The target is a hydrogenase maturation protease from Nitrososphaerota. The site is a mostly helical surface, a hydrophobic patch bordered by acidic side chains, and the binder is a 69-residue minibinder that faces it with helices 2 and 3.

Target sequence: MKRKRGVVVIGLGNPILGDDAVGLVVASELKKRLVDVDVVELSASGLAVAEAMLGYRKAIIVDALVDEGAAPGKIMRLTLGDLRTSPRRFIGFHDIDILTSIELVKTIEGESFPEEVVVFGITIQEPGCYQEGLSEGVKEAVPKCVELVEEECRR

Starting binder: GPGYQVRRLRRVLAAARRGPSAEARALAEYVTRYIDAALAGRSEEEREELARTLVEILGDYPELAPALR

This is the structural model for those sequences.
């Protein structure tokens, strides 16, 4: 019998593209605070992200998303079911769609794939903007997102 | 031989590997790497269902439509 590890937190983004980096910032803060939870920072394809979940009971993804009309800095907690019903444009999954990558890897790997996947999306308005640091509205979301992810790790 | 959906899957994978989409090629390489192990030990019905699911996932790539028939 193969034993799964517990929870992995995967922060996605690009550190030089402004608000695109918010998932990395949240993950960096969580690395300082979490002891028995693996925290990974990735700037990678959707298949690589889906593969990073293998062997864990639960995966938590943190990423920027664009939701037309939404104020920046809103935090959304989304299950795979939510994403299937109402797809979102996540910034960290730029070359292969998140649902396509997850469904393919889950179909192949079966039992190695986590029982639970949760995505925390932080809304942004200017994806791909070449700048250092987060905009004020997005920066203000980071502490709350860290708290929500910490709570999610215990569920 | 293999059933209808498994044959479809193999045609789609071959088409994707030769096609213009980097995404479809990456997906096809991943599936090709693991598909024989994933089918092993399954009944004919289970193999067909797994293959059907994979074909549906790859069906989001319109350049593969001829191979999907």
């Amino acid at each position: 019998m193969k034993r799964k590890r517990g929870v992995v937190v995967i922060g996605l983004g690009n550190p030089i593209l402004g608000d695109d980096a918010v998932g990395l910032v949240v993950a960096s803060e969580l690395k300082k605070r979490l002891v028995d939870v693996d925290v990974v920072e990735l700037s990678a394809s959707g298949l690589a992200v889906a593969e990073a979940m293998l062997g864990y009971r639960k995966a938590i993804i943190v990423d920027a998303l664009v939701d037309e009309g939404a104020a920046p800095g809103k935090i959304m907690r989304l299950t795979l079911g939510d994403l299937r019903t109402s797809p979102r444009r996540f910034i960290g999954f730029h070359d292969i769609d998140i649902l396509t990558s997850i469904e393919l890897v889950k179909t192949i790997e079966g039992e190695s794939f986590p029982e639970e996947v949760v995505v925390f999306g932080i809304t942004i308005q200017e994806p791909g903007c070449y700048q250092e640091g987060l905009s004020e509205g997005v920066k203000e979301a980071v502490p709350k997102c860290v708290e929500l992810v910490e709570e999610e790790c215990r569920r | 031989g293999p059933g209808y959906q498994v044959r479809r899957l193999r045609r789609v994978l071959a088409a994707a590997r030769r096609g213009p989409s980097a995404e479809a090629r990456a997906l096809a390489e991943y599936v090709t790497r693991y598909i024989d192990a994933a089918l092993a030990g399954r009944s004919e019905e289970e193999r067909e269902e797994l293959a059907r699911t994979l074909v549906e996932i790859l069906g989001d790539y319109p350049e593969l439509a001829p191979a999907l028939r």

At the start, binder helix 2 lays Leu27, Tyr30, Val31 and Tyr34 across the patch around target Leu104 and Ile108. Helix 3 adds Leu50, Thr53, Leu54 and Ile57 along the side bearing target Glu103 and Thr107. Each design is made from the best so far, the reference, and compared with it. All structures and changes in binding are computed predictions, not measurements.

## Design 1

L27M+L50I+D60R is predicted to strengthen binding over the starting binder. In helix 2, Met27 gives up the leucine's contact with target Leu47, keeps Leu104 and reaches Thr100 and Ser101. In helix 3, Asp60 only grazes target Thr100, whereas Arg60 forms a salt bridge with Glu103. Ile50 has less contact with target Thr107 than the leucine, and binder Ala38 settles against target Ile108. The flexible methionine and the new charge pair are plausible contributors, though neither is isolated. All three changes carry forward as the new reference.

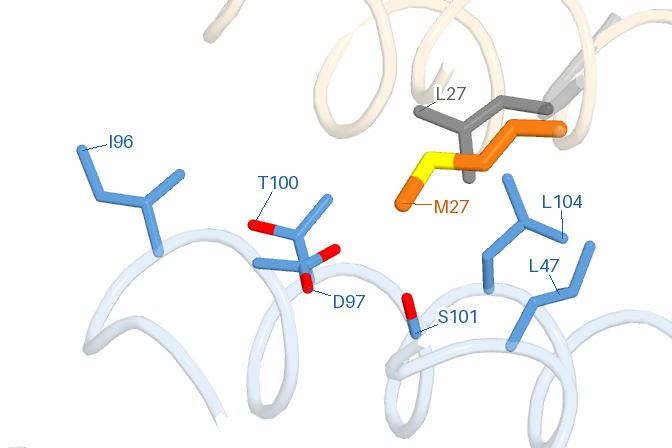
L27M, with the old side chain gray, the new one orange and target residues, including Leu47, Thr100, Ser101 and Leu104, blue. In every panel, a dashed line is a polar contact in that particular model; the discussion ignores those that don't recur across predictions.

## Design 2

M27L+V31L+I57E comes out far behind in the prediction. In the reference, all three binder positions touch target Leu104; the variant cannot be placed reliably. Glu57 is a likely problem, since it would put a negative charge against that leucine and beside target Glu103, but the other changes may share the blame.

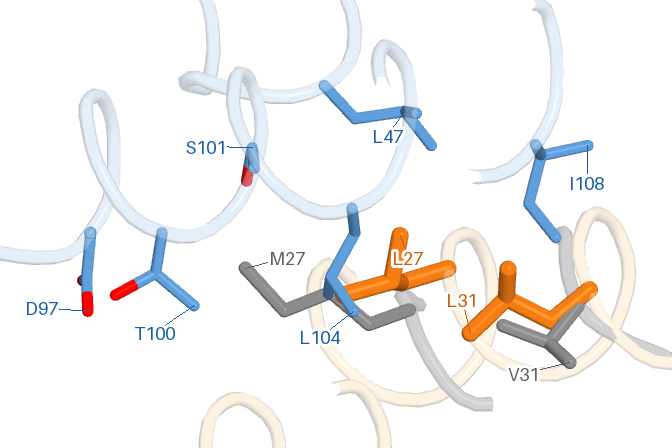
M27L and V31L, with target Leu47, Thr100, Ser101, Leu104 and Ile108.

## Design 3

For A26R+V31I+R60L, the predicted effect is negative. Arg26 only skims target Ser45 and Leu47, adding little over alanine, and Ile31 rests on Leu104 as valine does. Leu60 trades the salt bridge with target Glu103 for a glancing touch on Thr100, and binder Met27 loses target Ser101. The likely cost is a charge pair given up with little in return.

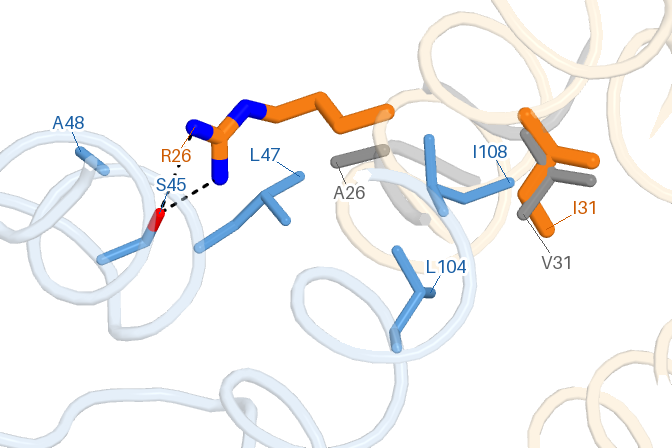
V31I and A26R, with target Ser45, Leu47, Leu104 and Ile108.

## Design 4

M27N alone is predicted to weaken binding greatly. Met27 lies across target Thr100, Ser101 and Leu104, and with asparagine no dependable binding mode emerges. A short polar amide probably cannot cover that surface, and would be costly to bury beside a leucine.

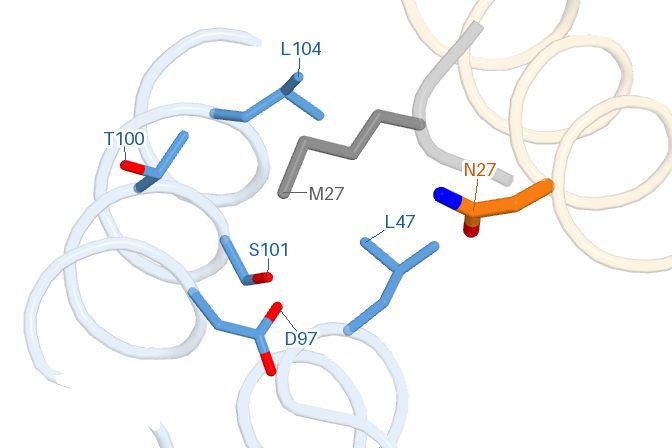
M27N laid onto the earlier design's pose, with target Thr100, Ser101 and Leu104.

## Design 5

With R60P, the binder is predicted to bind far worse. The salt bridge to target Glu103 disappears, and Pro60 finds no lasting partner. The whole binder shifts: its Met27 leaves target Thr100, Ser101 and Leu104 for Asp95 and Ile96, while its Tyr34 meets target Glu51. Proline lacks the backbone NH that helical hydrogen bonding needs, so it may distort helix 3 as well as removing the charge.

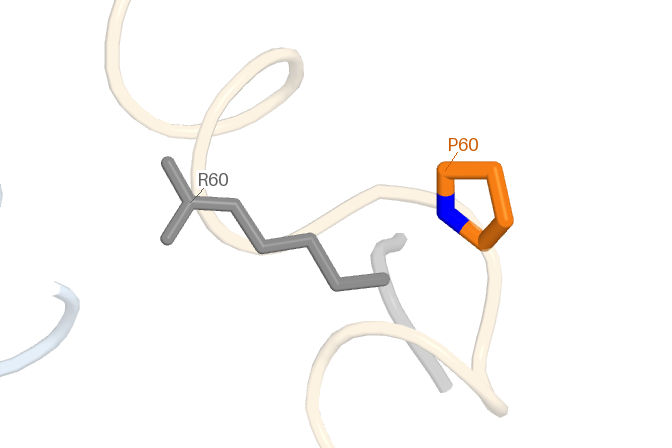
R60P, with the old binder laid onto the new pose and no target residue near enough to draw.

## Design 6

E23N+M27I+I57Y is predicted to diminish binding sharply. Asn23 removes a negative charge from beside target Asp97 and contacts Ile96 instead. Ile27 also meets target Ile96 and keeps Leu104, but gives up Thr100 and Ser101. Tyr57 retains the isoleucine's partners and hydrogen-bonds to target Glu103, while binder Arg60 loses its bridge to that glutamate. The losses apparently outweigh both the relieved repulsion and the new hydrogen bond.

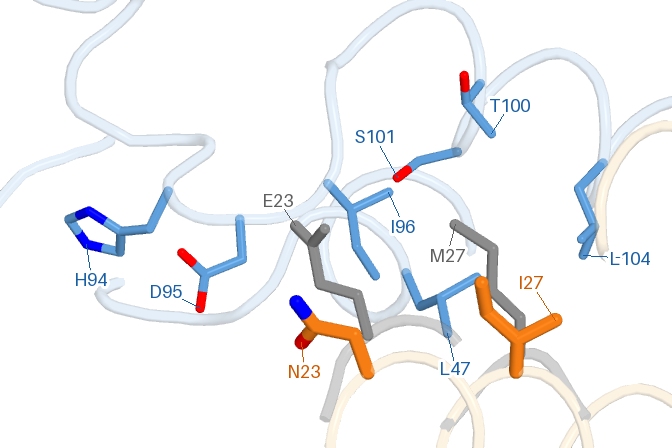
M27I and E23N, with target Ile96, Thr100, Ser101 and Leu104.

## Design 7

T53V+L54I+I57A has a large negative predicted effect. Val53 nearly loses target Thr107, and Ala57 hardly reaches Glu103 and Leu104, which Ile57 covers. Binder Tyr30 also comes off target Leu104. There are gains: Ile54 adds target Leu104, binder Ile50 closes on target Thr107, and binder Tyr61 hydrogen-bonds to target Asp97. They do not compensate, perhaps because alanine leaves a gap near the middle of the interface.

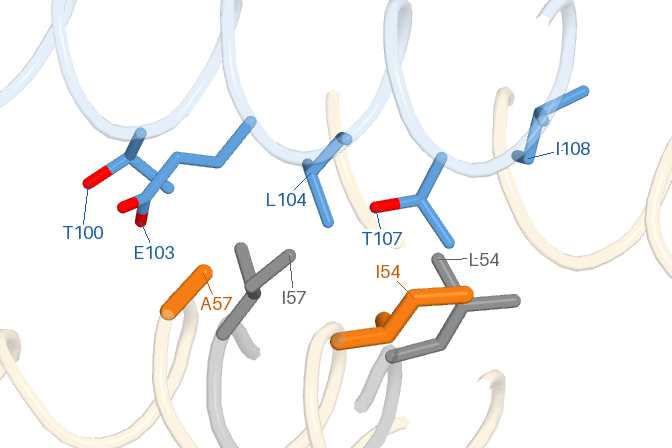
L54I and I57A, with target Glu103, Leu104, Thr107 and Ile108.

## Design 8

E23N+Y30I+I35F falls far behind the reference in the prediction, with no trustworthy placement on the target. In the reference, binder Glu23 lies by target Asp97 and Ile35 just brushes target Ile108. Tyr30, by contrast, spans target Leu47, Glu51, Leu104, Val105 and Ile108 and hydrogen-bonds to Glu109. Isoleucine has neither the broad ring nor the hydroxyl, making Y30I the leading suspect, although it is not tested alone.

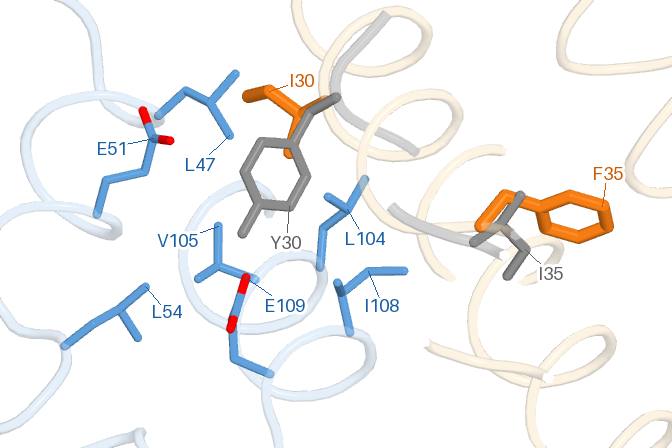
Y30I and I35F laid onto the earlier design's pose, with target Leu47, Glu51, Leu104, Val105, Ile108 and Glu109.

## Design 9

Y34Q leaves predicted binding essentially unchanged. In the reference, Tyr34 makes only marginal contact with target Ile108, and glutamine sits more fully against it. The aromatic ring seems dispensable at this helix 2 position, but the closer contact brings no clear benefit, so the change is not kept.

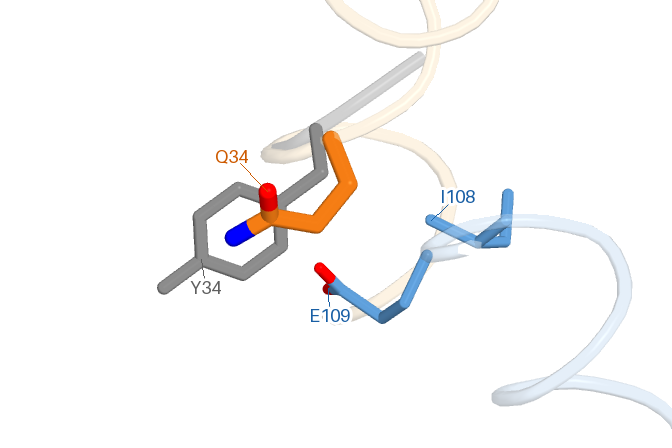
Y34Q, with target Ile108 and Glu109.

## Design 10

Y34R is predicted to boost binding. Where tyrosine only grazes target Ile108, arginine lies against it and forms a salt bridge with Glu109. Neighbouring binder Arg33 also gains a bridge, to target Glu51. Since glutamine makes the Ile108 contact without benefit, the gain probably comes from pairing charges with the acidic rim. Arg34 carries forward, and this design becomes the reference.

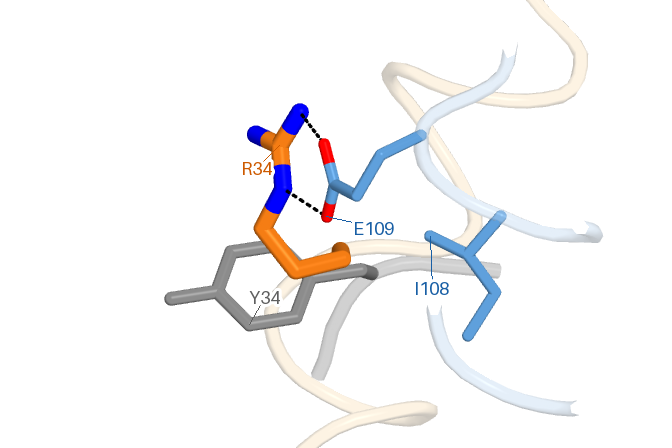
Y34R, with target Ile108 and Glu109.

## Design 11

L54F is predicted to bind much worse than the new reference. Binder Leu54 fits against target Thr107 and Ile108, and phenylalanine yields no well-defined complex. The ring is hydrophobic too, so the trouble is more likely size or shape, though there are no new contacts to confirm it.

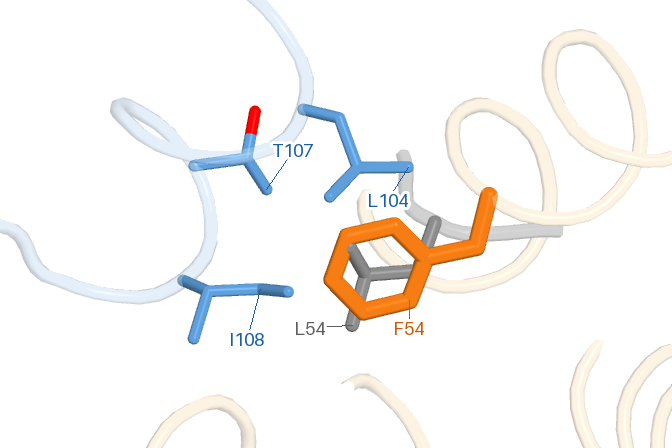
L54F, with target Leu104, Thr107 and Ile108.

## Design 12

For L54Y, the predicted effect is strongly negative. Again the binder has no reliable position, so nothing identifiable replaces the leucine's contacts with target Thr107 and Ile108. Both aromatic changes fare badly on their own, which suggests that this spot has too little room for a rigid ring.

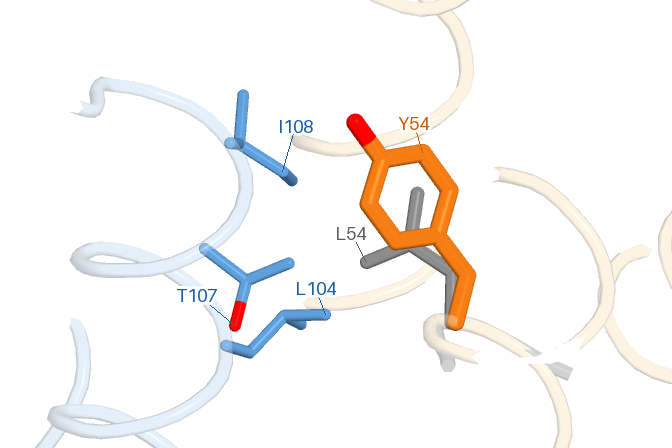
L54Y, with target Leu104, Thr107 and Ile108.

## Design 13

M27S+I57A+R60P is predicted to weaken binding severely, and no convincing complex results. Serine and alanine remove bulk that covers target Leu104 from both binder helices, while proline removes the partner for target Glu103. R60P is already very damaging alone, so this design says little about the other changes.

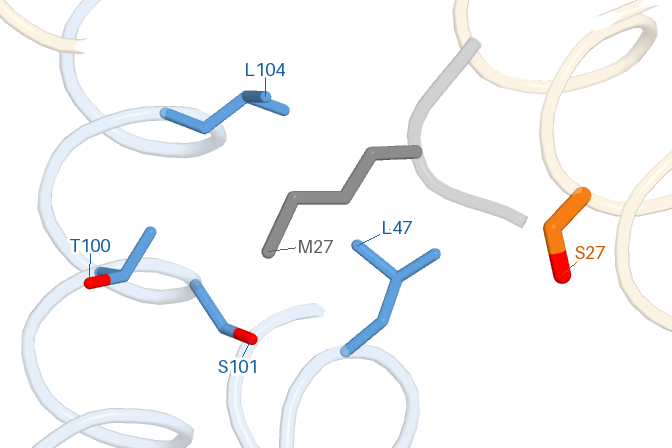
M27S laid onto the earlier design's pose, with target Leu47, Thr100, Ser101 and Leu104.

## Design 14

A26I+I50Y+I57M comes out far behind in the prediction. Ile26, like alanine, scarcely reaches target Leu47. Tyr50 improves on the isoleucine's faint contact with target Thr107 and hydrogen-bonds to the backbone of Thr107 and Ile108. Met57 keeps target Glu103 and Leu104 and adds Thr107, and binder Arg60 and Tyr61 gain target Thr100. Meanwhile binder Tyr30, Ala38 and Thr53 lose their packing against target Glu109, Ile108 and Thr107, respectively. The new side chains may displace their neighbours, but the contacts do not explain so large a drop.

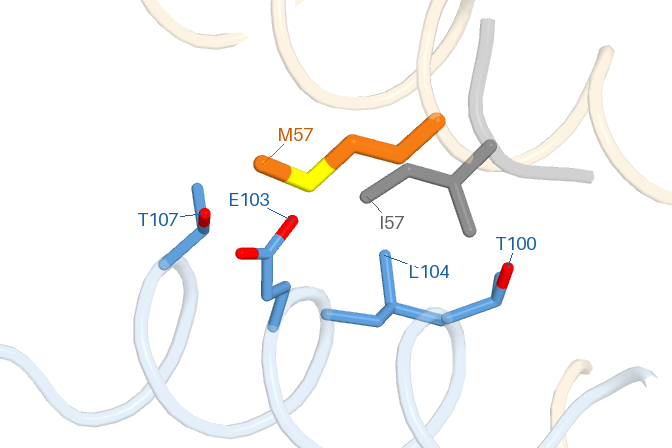
I57M, with target Thr100, Glu103, Leu104 and Thr107.

## Design 15

M27S+T53L+I57A is predicted to diminish binding greatly. The binder has no credible placement, even with Arg60 retained. Shortening Met27 and Ile57 probably leaves target Leu104 poorly covered, although replacing Thr53 with a bulkier leucine beside target Thr107 may also contribute.

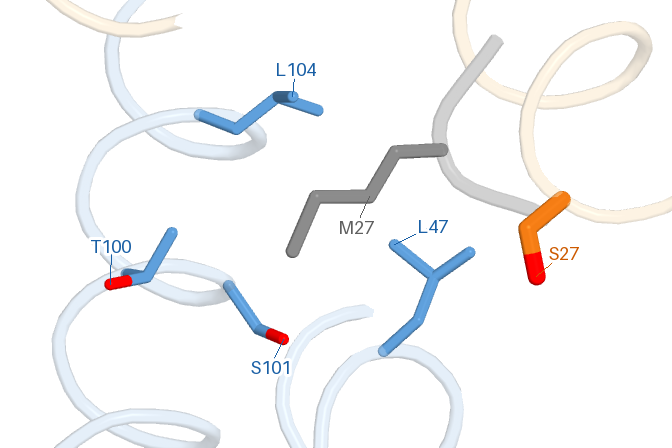
M27S superposed on the earlier design's pose, with target Leu47, Thr100, Ser101 and Leu104.

## Design 16

With R34E+L54I+R60H, the binder is predicted to bind far worse. Glu34 still lies on target Ile108, but now faces Glu109 with a like charge, and binder Tyr30 loses its packing on that glutamate. His60 only brushes target Thr100 and Glu103, with no salt bridge. Ile54 keeps target Thr107 and Ile108 and adds Leu104. Lost charge complementarity is the simplest reading, though the part played by L54I cannot be separated.

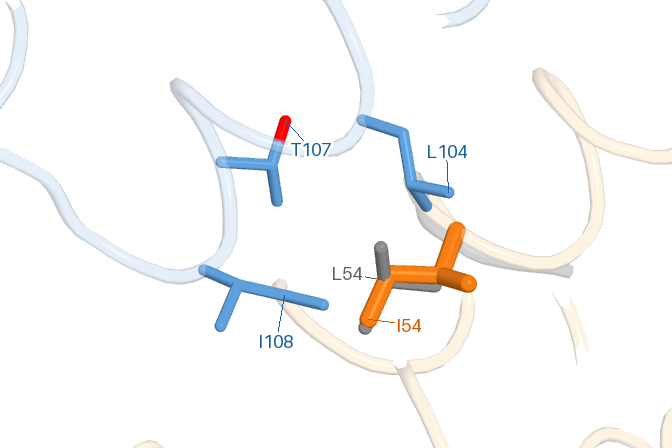
L54I, with target Leu104, Thr107 and Ile108.

## What the target wants

The best overall is design 10, which carries L27M+Y34R+L50I+D60R and is predicted to bind far better than the start, with a confidently modelled interface.

Final binder: GPGYQVRRLRRVLAAARRGPSAEARAMAEYVTRRIDAALAGRSEEEREEIARTLVEILGRYPELAPALR

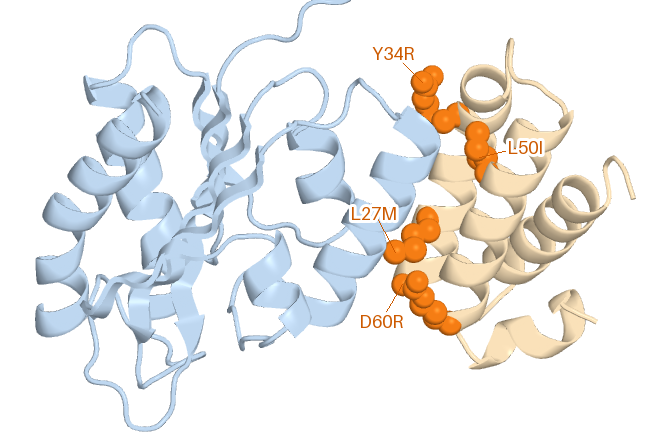
The whole final complex, with the target pale blue, the binder pale orange and the side chains that differ from the start as orange spheres.

The predictions favor a close hydrophobic fit over target Leu104 and Ile108. On binder helix 2, that means a long, flexible, nonpolar methionine at 27 and a tyrosine at 30, whose ring spans the patch while its hydroxyl can pair with target Glu109. The smaller Val31 and Ala38 fill in alongside. On helix 3, the favored side chains are aliphatic, leucine at 54 and isoleucine at 57, with Thr53 against target Thr107. The evidence at positions 27 and 54 includes single changes, whereas that at 30, 31, 53 and 57 comes only from combinations.

Around this core, the predictions favor long, positive side chains that reach the target's glutamates: binder Arg33 to Glu51, Arg34 to Glu109 and Arg60 to Glu103. They disfavor short polar residues at binder position 27, aromatic rings at 54 and proline at 60, and probably also alanine at 57 and acidic residues at 34 or 57. Extra contacts at the edge are not predicted to pay when they come at the expense of the central packing or these salt bridges.